# Tuning a nanobody against a bacterial transcriptional regulator

The target was a bacterial transcriptional regulator, or possibly one domain of it, and the binder was a 112-residue nanobody.

Target sequence: MKKSRKRKIIRKVKSSSRKIYYGLNPKFEFLEELKNLILSSPPASFNRMAKRISGLGKVKLALVSGVFLNKENVADLLIVGNDIDRRRFKKFLQDLEAEIGTQLLYAIMDKEEFSYRRAMFDRFVRLMLEGPHEVLIDRIGL

Starting nanobody: EVQLVESGGGLVQAGGSLRLSCVASGITLGDDNMAWYRQPPGNERDWVATIGSSNTGYADSVKGRFTVSRDNAKNTLYLQMNSLEPEDTATYYCWDSDNNIWGQGTLVTVSS

The site centred on a target strand, Tyr106 to Met109, and the loop leading into it through Gln103 and Leu105. Around these lay a helix carrying Arg86, Phe89 and Lys90, a largely helical stretch from Glu113 to Leu127, and a loop containing Val74. The nanobody met this surface with its framework and its three binding loops, CDR1 to CDR3.

Residues are numbered sequentially along each chain, without an antibody numbering scheme. Every change was made in the nanobody, and each candidate was compared with the best design so far, called the template. Nothing here was measured: structures and outcomes alike are predictions.

## 1. T50Y+N55Q

The CDR2 changes T50Y+N55Q lowered predicted affinity. In the template, Thr50 and Asn55 both rested against target Leu105, and Asn55 hydrogen-bonded to the backbone of target Gln103. Larger side chains may have crowded this spot, but the candidate could not be placed reliably on the target, so its contacts were unknown.

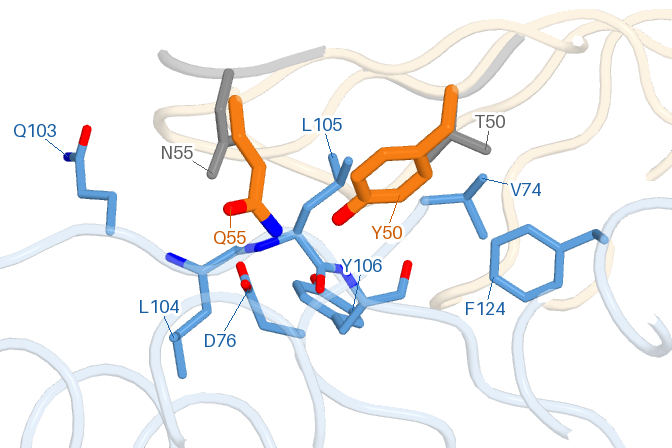
T50Y+N55Q overlaid on the template's pose near target Gln103 and Leu105, with old side chains gray, new ones orange and target residues blue. Dashes in these pictures mark polar contacts in a single prediction; the text goes by what most predictions agree on, which may be fewer bonds.

## 2. S97L

S97L, in CDR3, was inferior by the score. Ser97 had hydrogen-bonded to the backbone of target Ile108. Leucine is bulkier and has no hydroxyl to offer a backbone, either of which might explain why no dependable binding arrangement emerged.

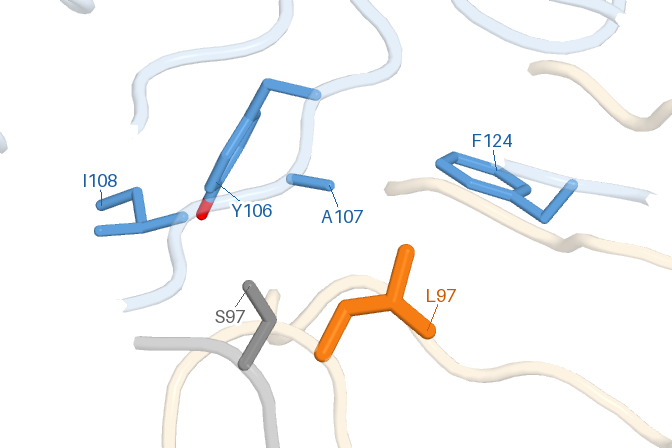
S97L beside target Tyr106, Ala107 and Ile108.

## 3. G52M+S97T+N100A

With G52M in CDR2 and S97T+N100A in CDR3, the candidate was expected to be a weaker binder. Gly52 had only grazed target Leu105, as Asn100 had target Asp110. Threonine preserved a hydroxyl at 97, but the modelled complex was too uncertain to show whether it still reached target Ile108, and no single change could be blamed.

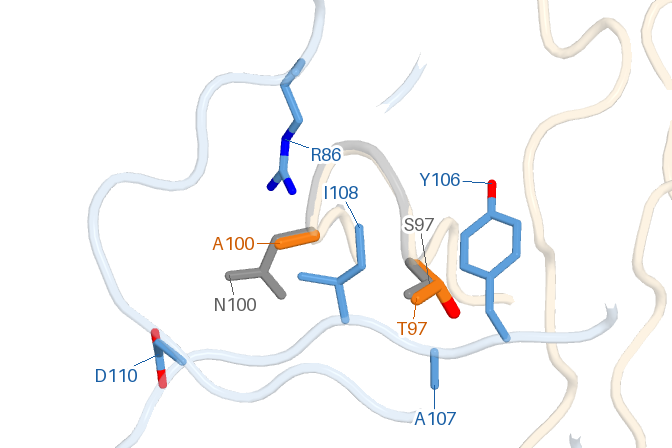
G52M+S97T+N100A overlaid on the template's pose, showing positions 97 and 100 near target Arg86, Ile108 and Asp110.

## 4. S97R

Predicted affinity fell with S97R, and the binding geometry was unresolved. Arginine can donate hydrogen bonds, but from the end of a long, charged side chain. It was probably a poor substitute for a serine lying close against the target strand.

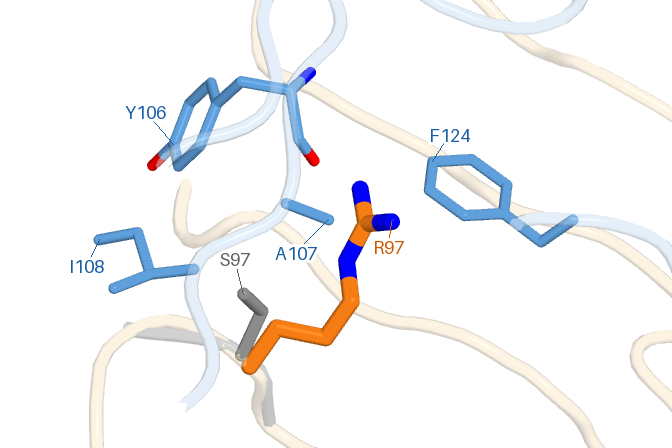
S97R overlaid on the template's pose near target Tyr106 to Ile108.

## 5. D32N+N33S+N55A

D32N+N33S+N55A, spanning CDR1 and CDR2, scored as inferior to the template. It removed the charge behind Asp32's salt bridge to target Lys90, shortened Asn33 where it packed and hydrogen-bonded with target Tyr106, and took away Asn55's amide beside target Gln103. Any of these could have mattered, and there was no trustworthy pose to distinguish them.

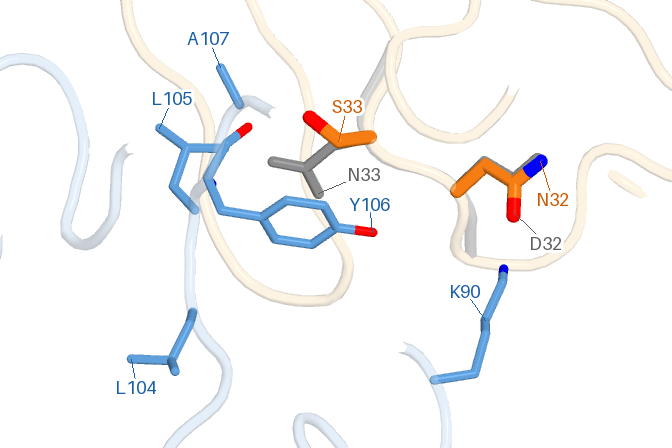
D32N+N33S+N55A overlaid on the template's pose, showing positions 32 and 33 near target Lys90 and Tyr106.

## 6. T56V+S97E+N99L

A weaker binder was predicted for T56V+S97E+N99L. Thr56 in CDR2 and Asn99 in CDR3 had made only glancing contact with target Leu105 and Arg86, respectively. Glutamate at 97 was a plausible culprit, since it cannot normally donate a hydrogen bond as serine does, but the combined changes and uncertain placement left this unproven.

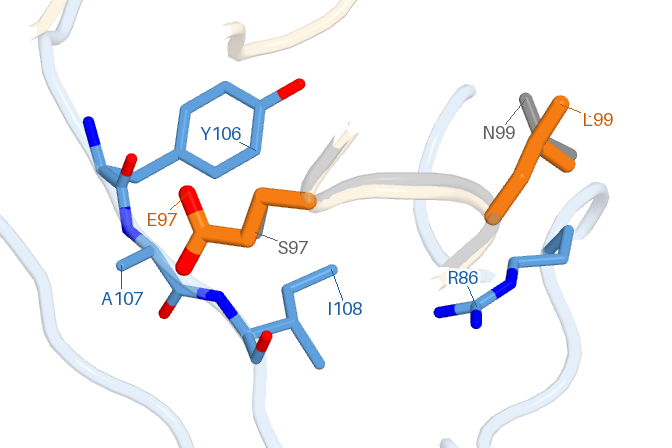
T56V+S97E+N99L overlaid on the template's pose, showing positions 97 and 99 near target Arg86 and Ile108.

## 7. S54H

S54H, in CDR2, reduced predicted affinity. Ser54 had hydrogen-bonded to target Gln103. Histidine is also polar, but its rigid ring may have presented its bonding atoms in unsuitable places; the prediction was too unsettled to check.

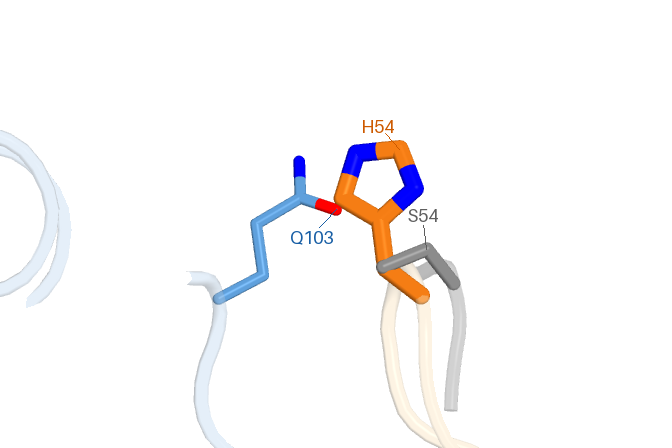
S54H overlaid on the template's pose beside target Gln103.

## 8. S53T+S54Y

By the score, the CDR2 pair S53T+S54Y was inferior. Both serines had hydrogen-bonded to target Gln103. Both replacements kept a hydroxyl, yet no convincing pose resulted, suggesting that the shape carrying that group also mattered.

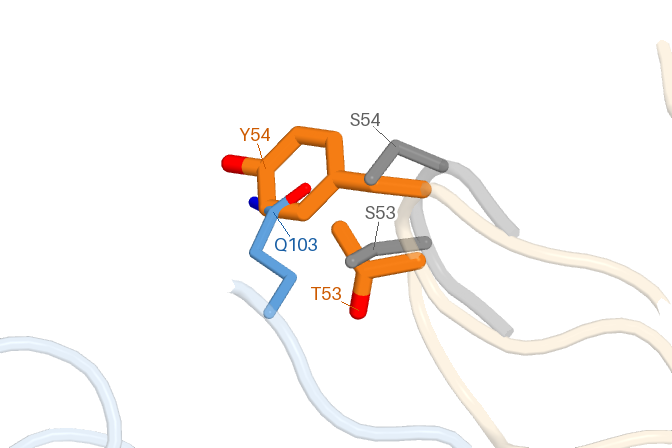
S53T+S54Y overlaid on the template's pose beside target Gln103.

## 9. N33G

The CDR1 change N33G was expected to weaken binding. Asn33 had packed against target Tyr106 and exchanged hydrogen bonds with it, involving both backbones. Glycine keeps a backbone but loses the side chain and adds flexibility, which may be why the nanobody no longer had a well-defined position.

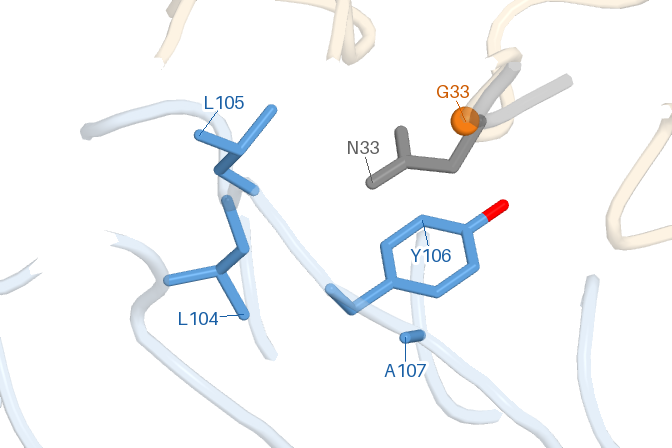
N33G overlaid on the template's pose near target Leu104 to Ala107.

## 10. I51V

With I51V, in CDR2, predicted affinity rose sharply, and this candidate became the template. Isoleucine and valine alike only brushed target Leu105, while framework Asp46 lost its packing against target Arg123. These contacts did not explain the gain. Removing one carbon might have let CDR2 settle differently.

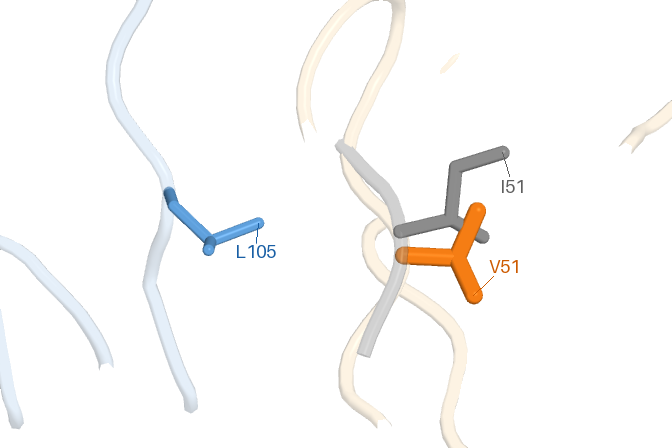
I51V near target Leu105.

## 11. D31S+T50A+N55R

D31S+T50A+N55R was far inferior by the score. In this template, CDR1's Asp31 formed a salt bridge with target Lys90, which serine could not maintain. In CDR2, alanine offered target Leu105 less surface than Thr50 had, and arginine displaced the compact amide beside target Gln103. With no credible complex, their separate costs remained unknown.

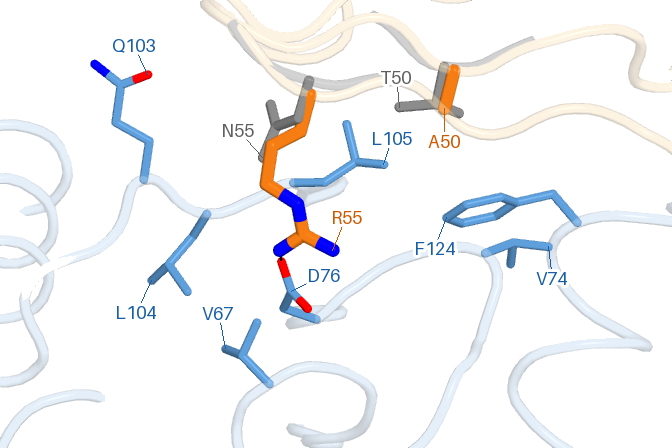
D31S+T50A+N55R, showing positions 50 and 55 near target Val74, Gln103 and Leu105.

## 12. G57Q+A59W

The CDR2 pair G57Q+A59W was expected to be a stronger binder and became the template. Gly57 and Ala59 had hardly reached the target. Gln57 now packed against target Val74 and hydrogen-bonded to the backbone of target Asn73, while Trp59 lay against target Arg123 and Leu127. Tryptophan's broad ring suits both arginine's flat charged group and leucine's hydrocarbon.

Elsewhere, nanobody Trp47 gained a backbone hydrogen bond to target Arg123, and Thr50 bonded to the backbone of target Val74. Filling unused space probably helped, though neither change was tested alone.

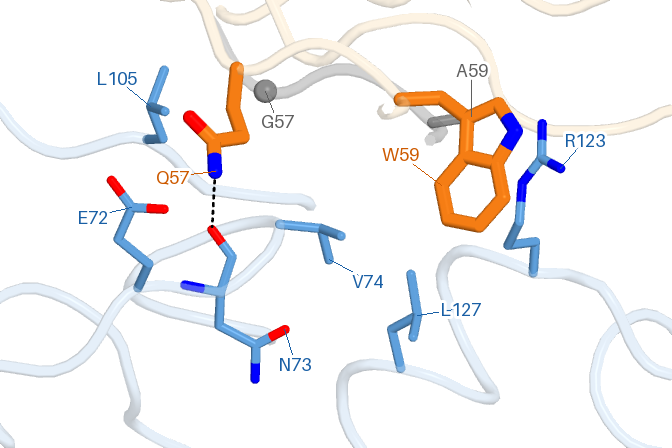
G57Q+A59W near target Asn73, Val74, Arg123 and Leu127.

## 13. S53A

S53A, in CDR2, left predicted affinity essentially unchanged, and the template was kept. Ser53's hydrogen bond to target Gln103 gave way to a faint touch. That bond appeared dispensable, although shifts elsewhere, including new packing of nanobody Trp95 against target Ile108, may have offset its loss.

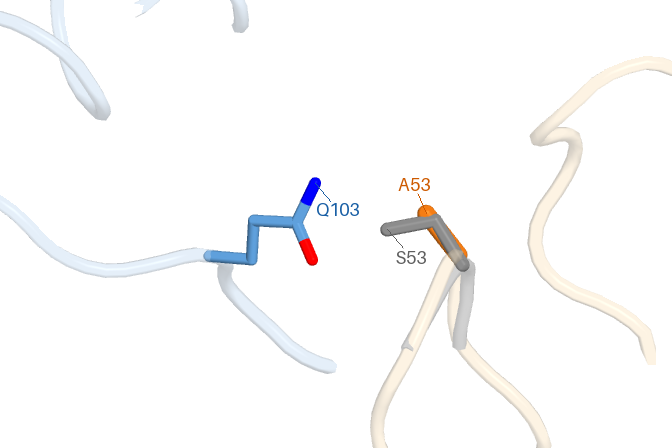
S53A beside target Gln103.

## 14. S54N+W95R

Predicted affinity dropped steeply with S54N+W95R. Ser54 had bonded to target Gln103, and CDR3's Trp95 had packed against target Ala107 and Arg117. Trading that ring for a positive charge beside a target arginine was the likelier problem, but the change was not isolated and the pose was unreliable.

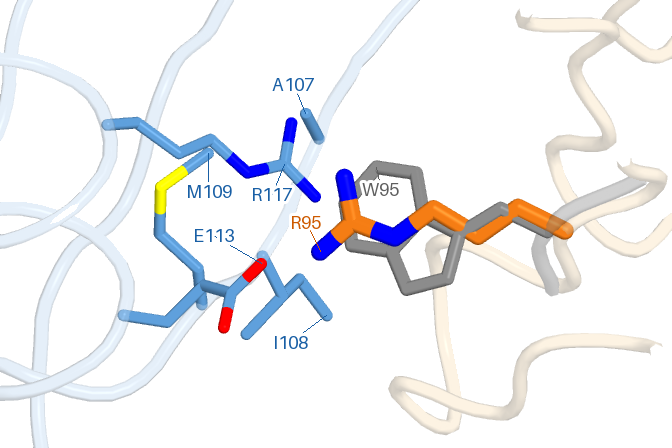
S54N+W95R overlaid on the template's pose, showing position 95 near target Ala107, Glu113 and Arg117.

## 15. D98M

D98M, in CDR3, was superior by the score and was carried forward. Asp98 had formed a salt bridge with target Lys90 and had packed and hydrogen-bonded with target Tyr106. Met98 instead packed against target Arg86, Phe89 and Ile108.

Exposed salt bridges compete with water, so a flexible hydrophobic side chain reaching these residues may have been worth more. The gain came even though nanobody Asp31 lost its bridge to target Lys90, Gln57 its bond to target Asn73, and Trp59 its packing against target Leu127.

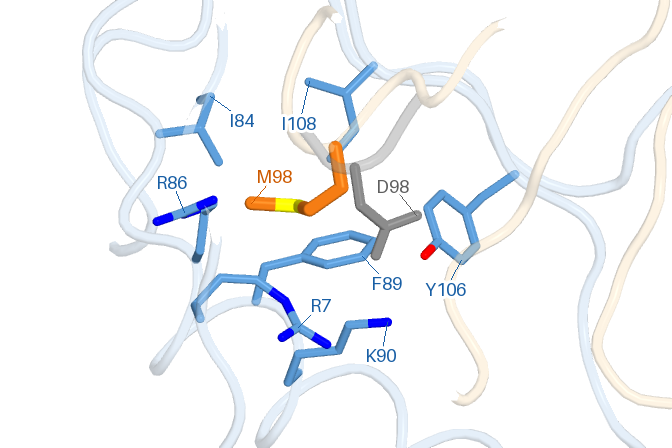
D98M among target Arg86, Phe89, Lys90, Tyr106 and Ile108.

## 16. N33F+N55Y+N99I

N33F+N55Y+N99I, with a change in each CDR, was expected to be a much weaker binder. The three asparagines had hydrogen-bonded to target Tyr106, Gln103 and Arg86, respectively. Larger, more hydrophobic side chains may have disrupted these close polar contacts, though the model gave no firm placement to examine.

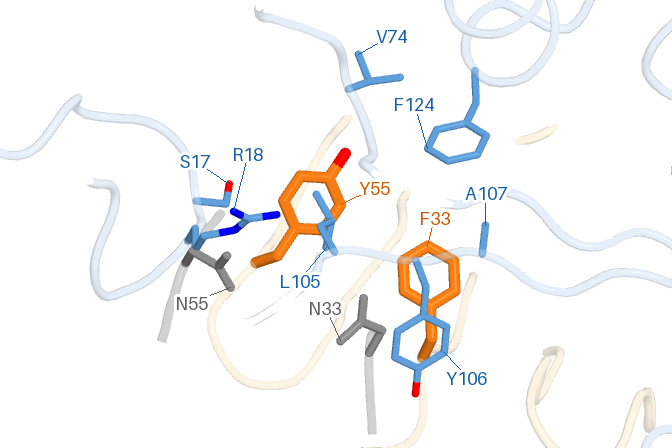
N33F+N55Y+N99I, showing positions 33 and 55 near target Leu105 and Tyr106.

## 17. S97V

S97V lowered predicted affinity, and the template stayed. Ser97 had packed against target Ala107 and Ile108 and hydrogen-bonded to the latter's backbone. Val97 packed against target Tyr106 and Ala107 without that bond, while nanobody Asn33 and Thr50 lost their packing against target Leu105. Together with the leucine and arginine results, this suggested that the position favored a small hydrogen-bonding side chain.

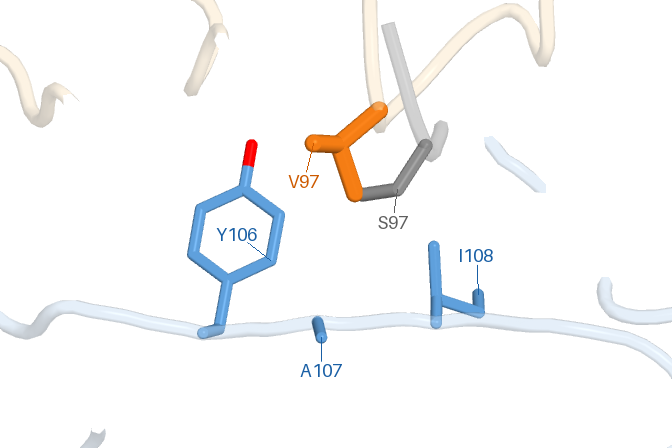
S97V beside target Tyr106, Ala107 and Ile108.

## 18. V51D+S54E+I101V

V51D+S54E in CDR2, together with I101V in CDR3, raised predicted affinity and gave a new template. Glu54 packed against target Gln103 and hydrogen-bonded to it through its own backbone, so position 54 could accept something larger than serine. Asp51, like valine, only skimmed target Leu105, and position 101 made no lasting contact before or after.

Nanobody Met98 gained packing against target Lys90 and Tyr106 while leaving Ile108. Added negative charge might have suited this lysine- and arginine-rich target, but no new salt bridge appeared, and no one change could be credited.

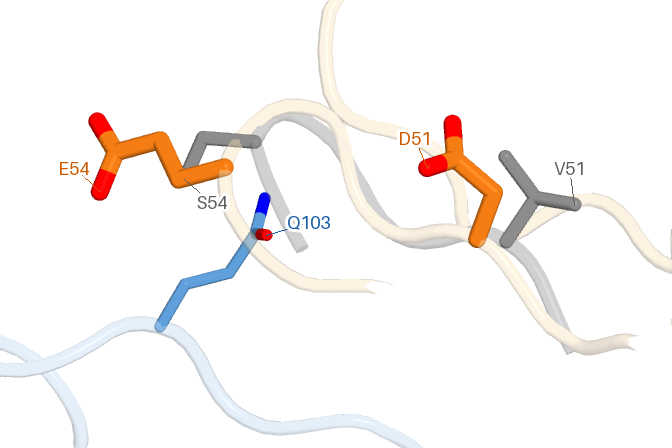
V51D+S54E+I101V, showing positions 51 and 54 with target Gln103.

## What the predictions favor

Candidate 18 was the best overall. It carried I51D+S54E+G57Q+A59W+D98M+I101V relative to the start, was far superior to it by the score, and had a confidently modelled interface.

Final nanobody: EVQLVESGGGLVQAGGSLRLSCVASGITLGDDNMAWYRQPPGNERDWVATDGSENTQYWDSVKGRFTVSRDNAKNTLYLQMNSLEPEDTATYYCWDSMNNVWGQGTLVTVSS

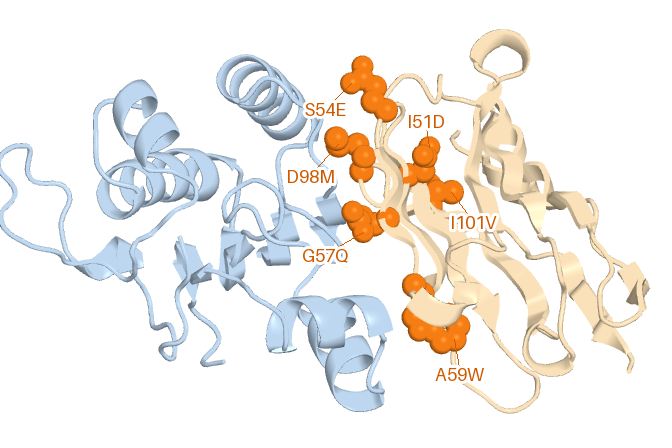
The final complex, with the target pale blue, the nanobody pale orange and side chains that differ from the start as orange spheres.

Along the target's central strand and the loop before it, the predictions favored compact hydrogen-bonding side chains: nanobody Asn33 at target Tyr106, Ser97 at target Ile108 and, less certainly, Asn55 at target Gln103. Nanobody position 53 tolerated alanine, and 54 accepted glutamate alongside other changes.

Around that core they favored packing: methionine at nanobody position 98 against target Phe89 and its neighbors, and the Gln57 and Trp59 pair against target Val74, Leu105 and Arg123. Nanobody Trp95 remained against target Ala107 and Arg117. Framework Tyr37, Glu44, Asp46 and Trp47 covered the target from Tyr116 to Phe124, although they were never varied. Nanobody Asp32 and Asp46 supplied salt bridges to target Lys90 and Arg123.

The predictions argued against leucine, valine or arginine at nanobody position 97, glycine at 33 and histidine at 54. From combined changes only, they also cautioned against replacing Asn55 or putting a positive charge at 95.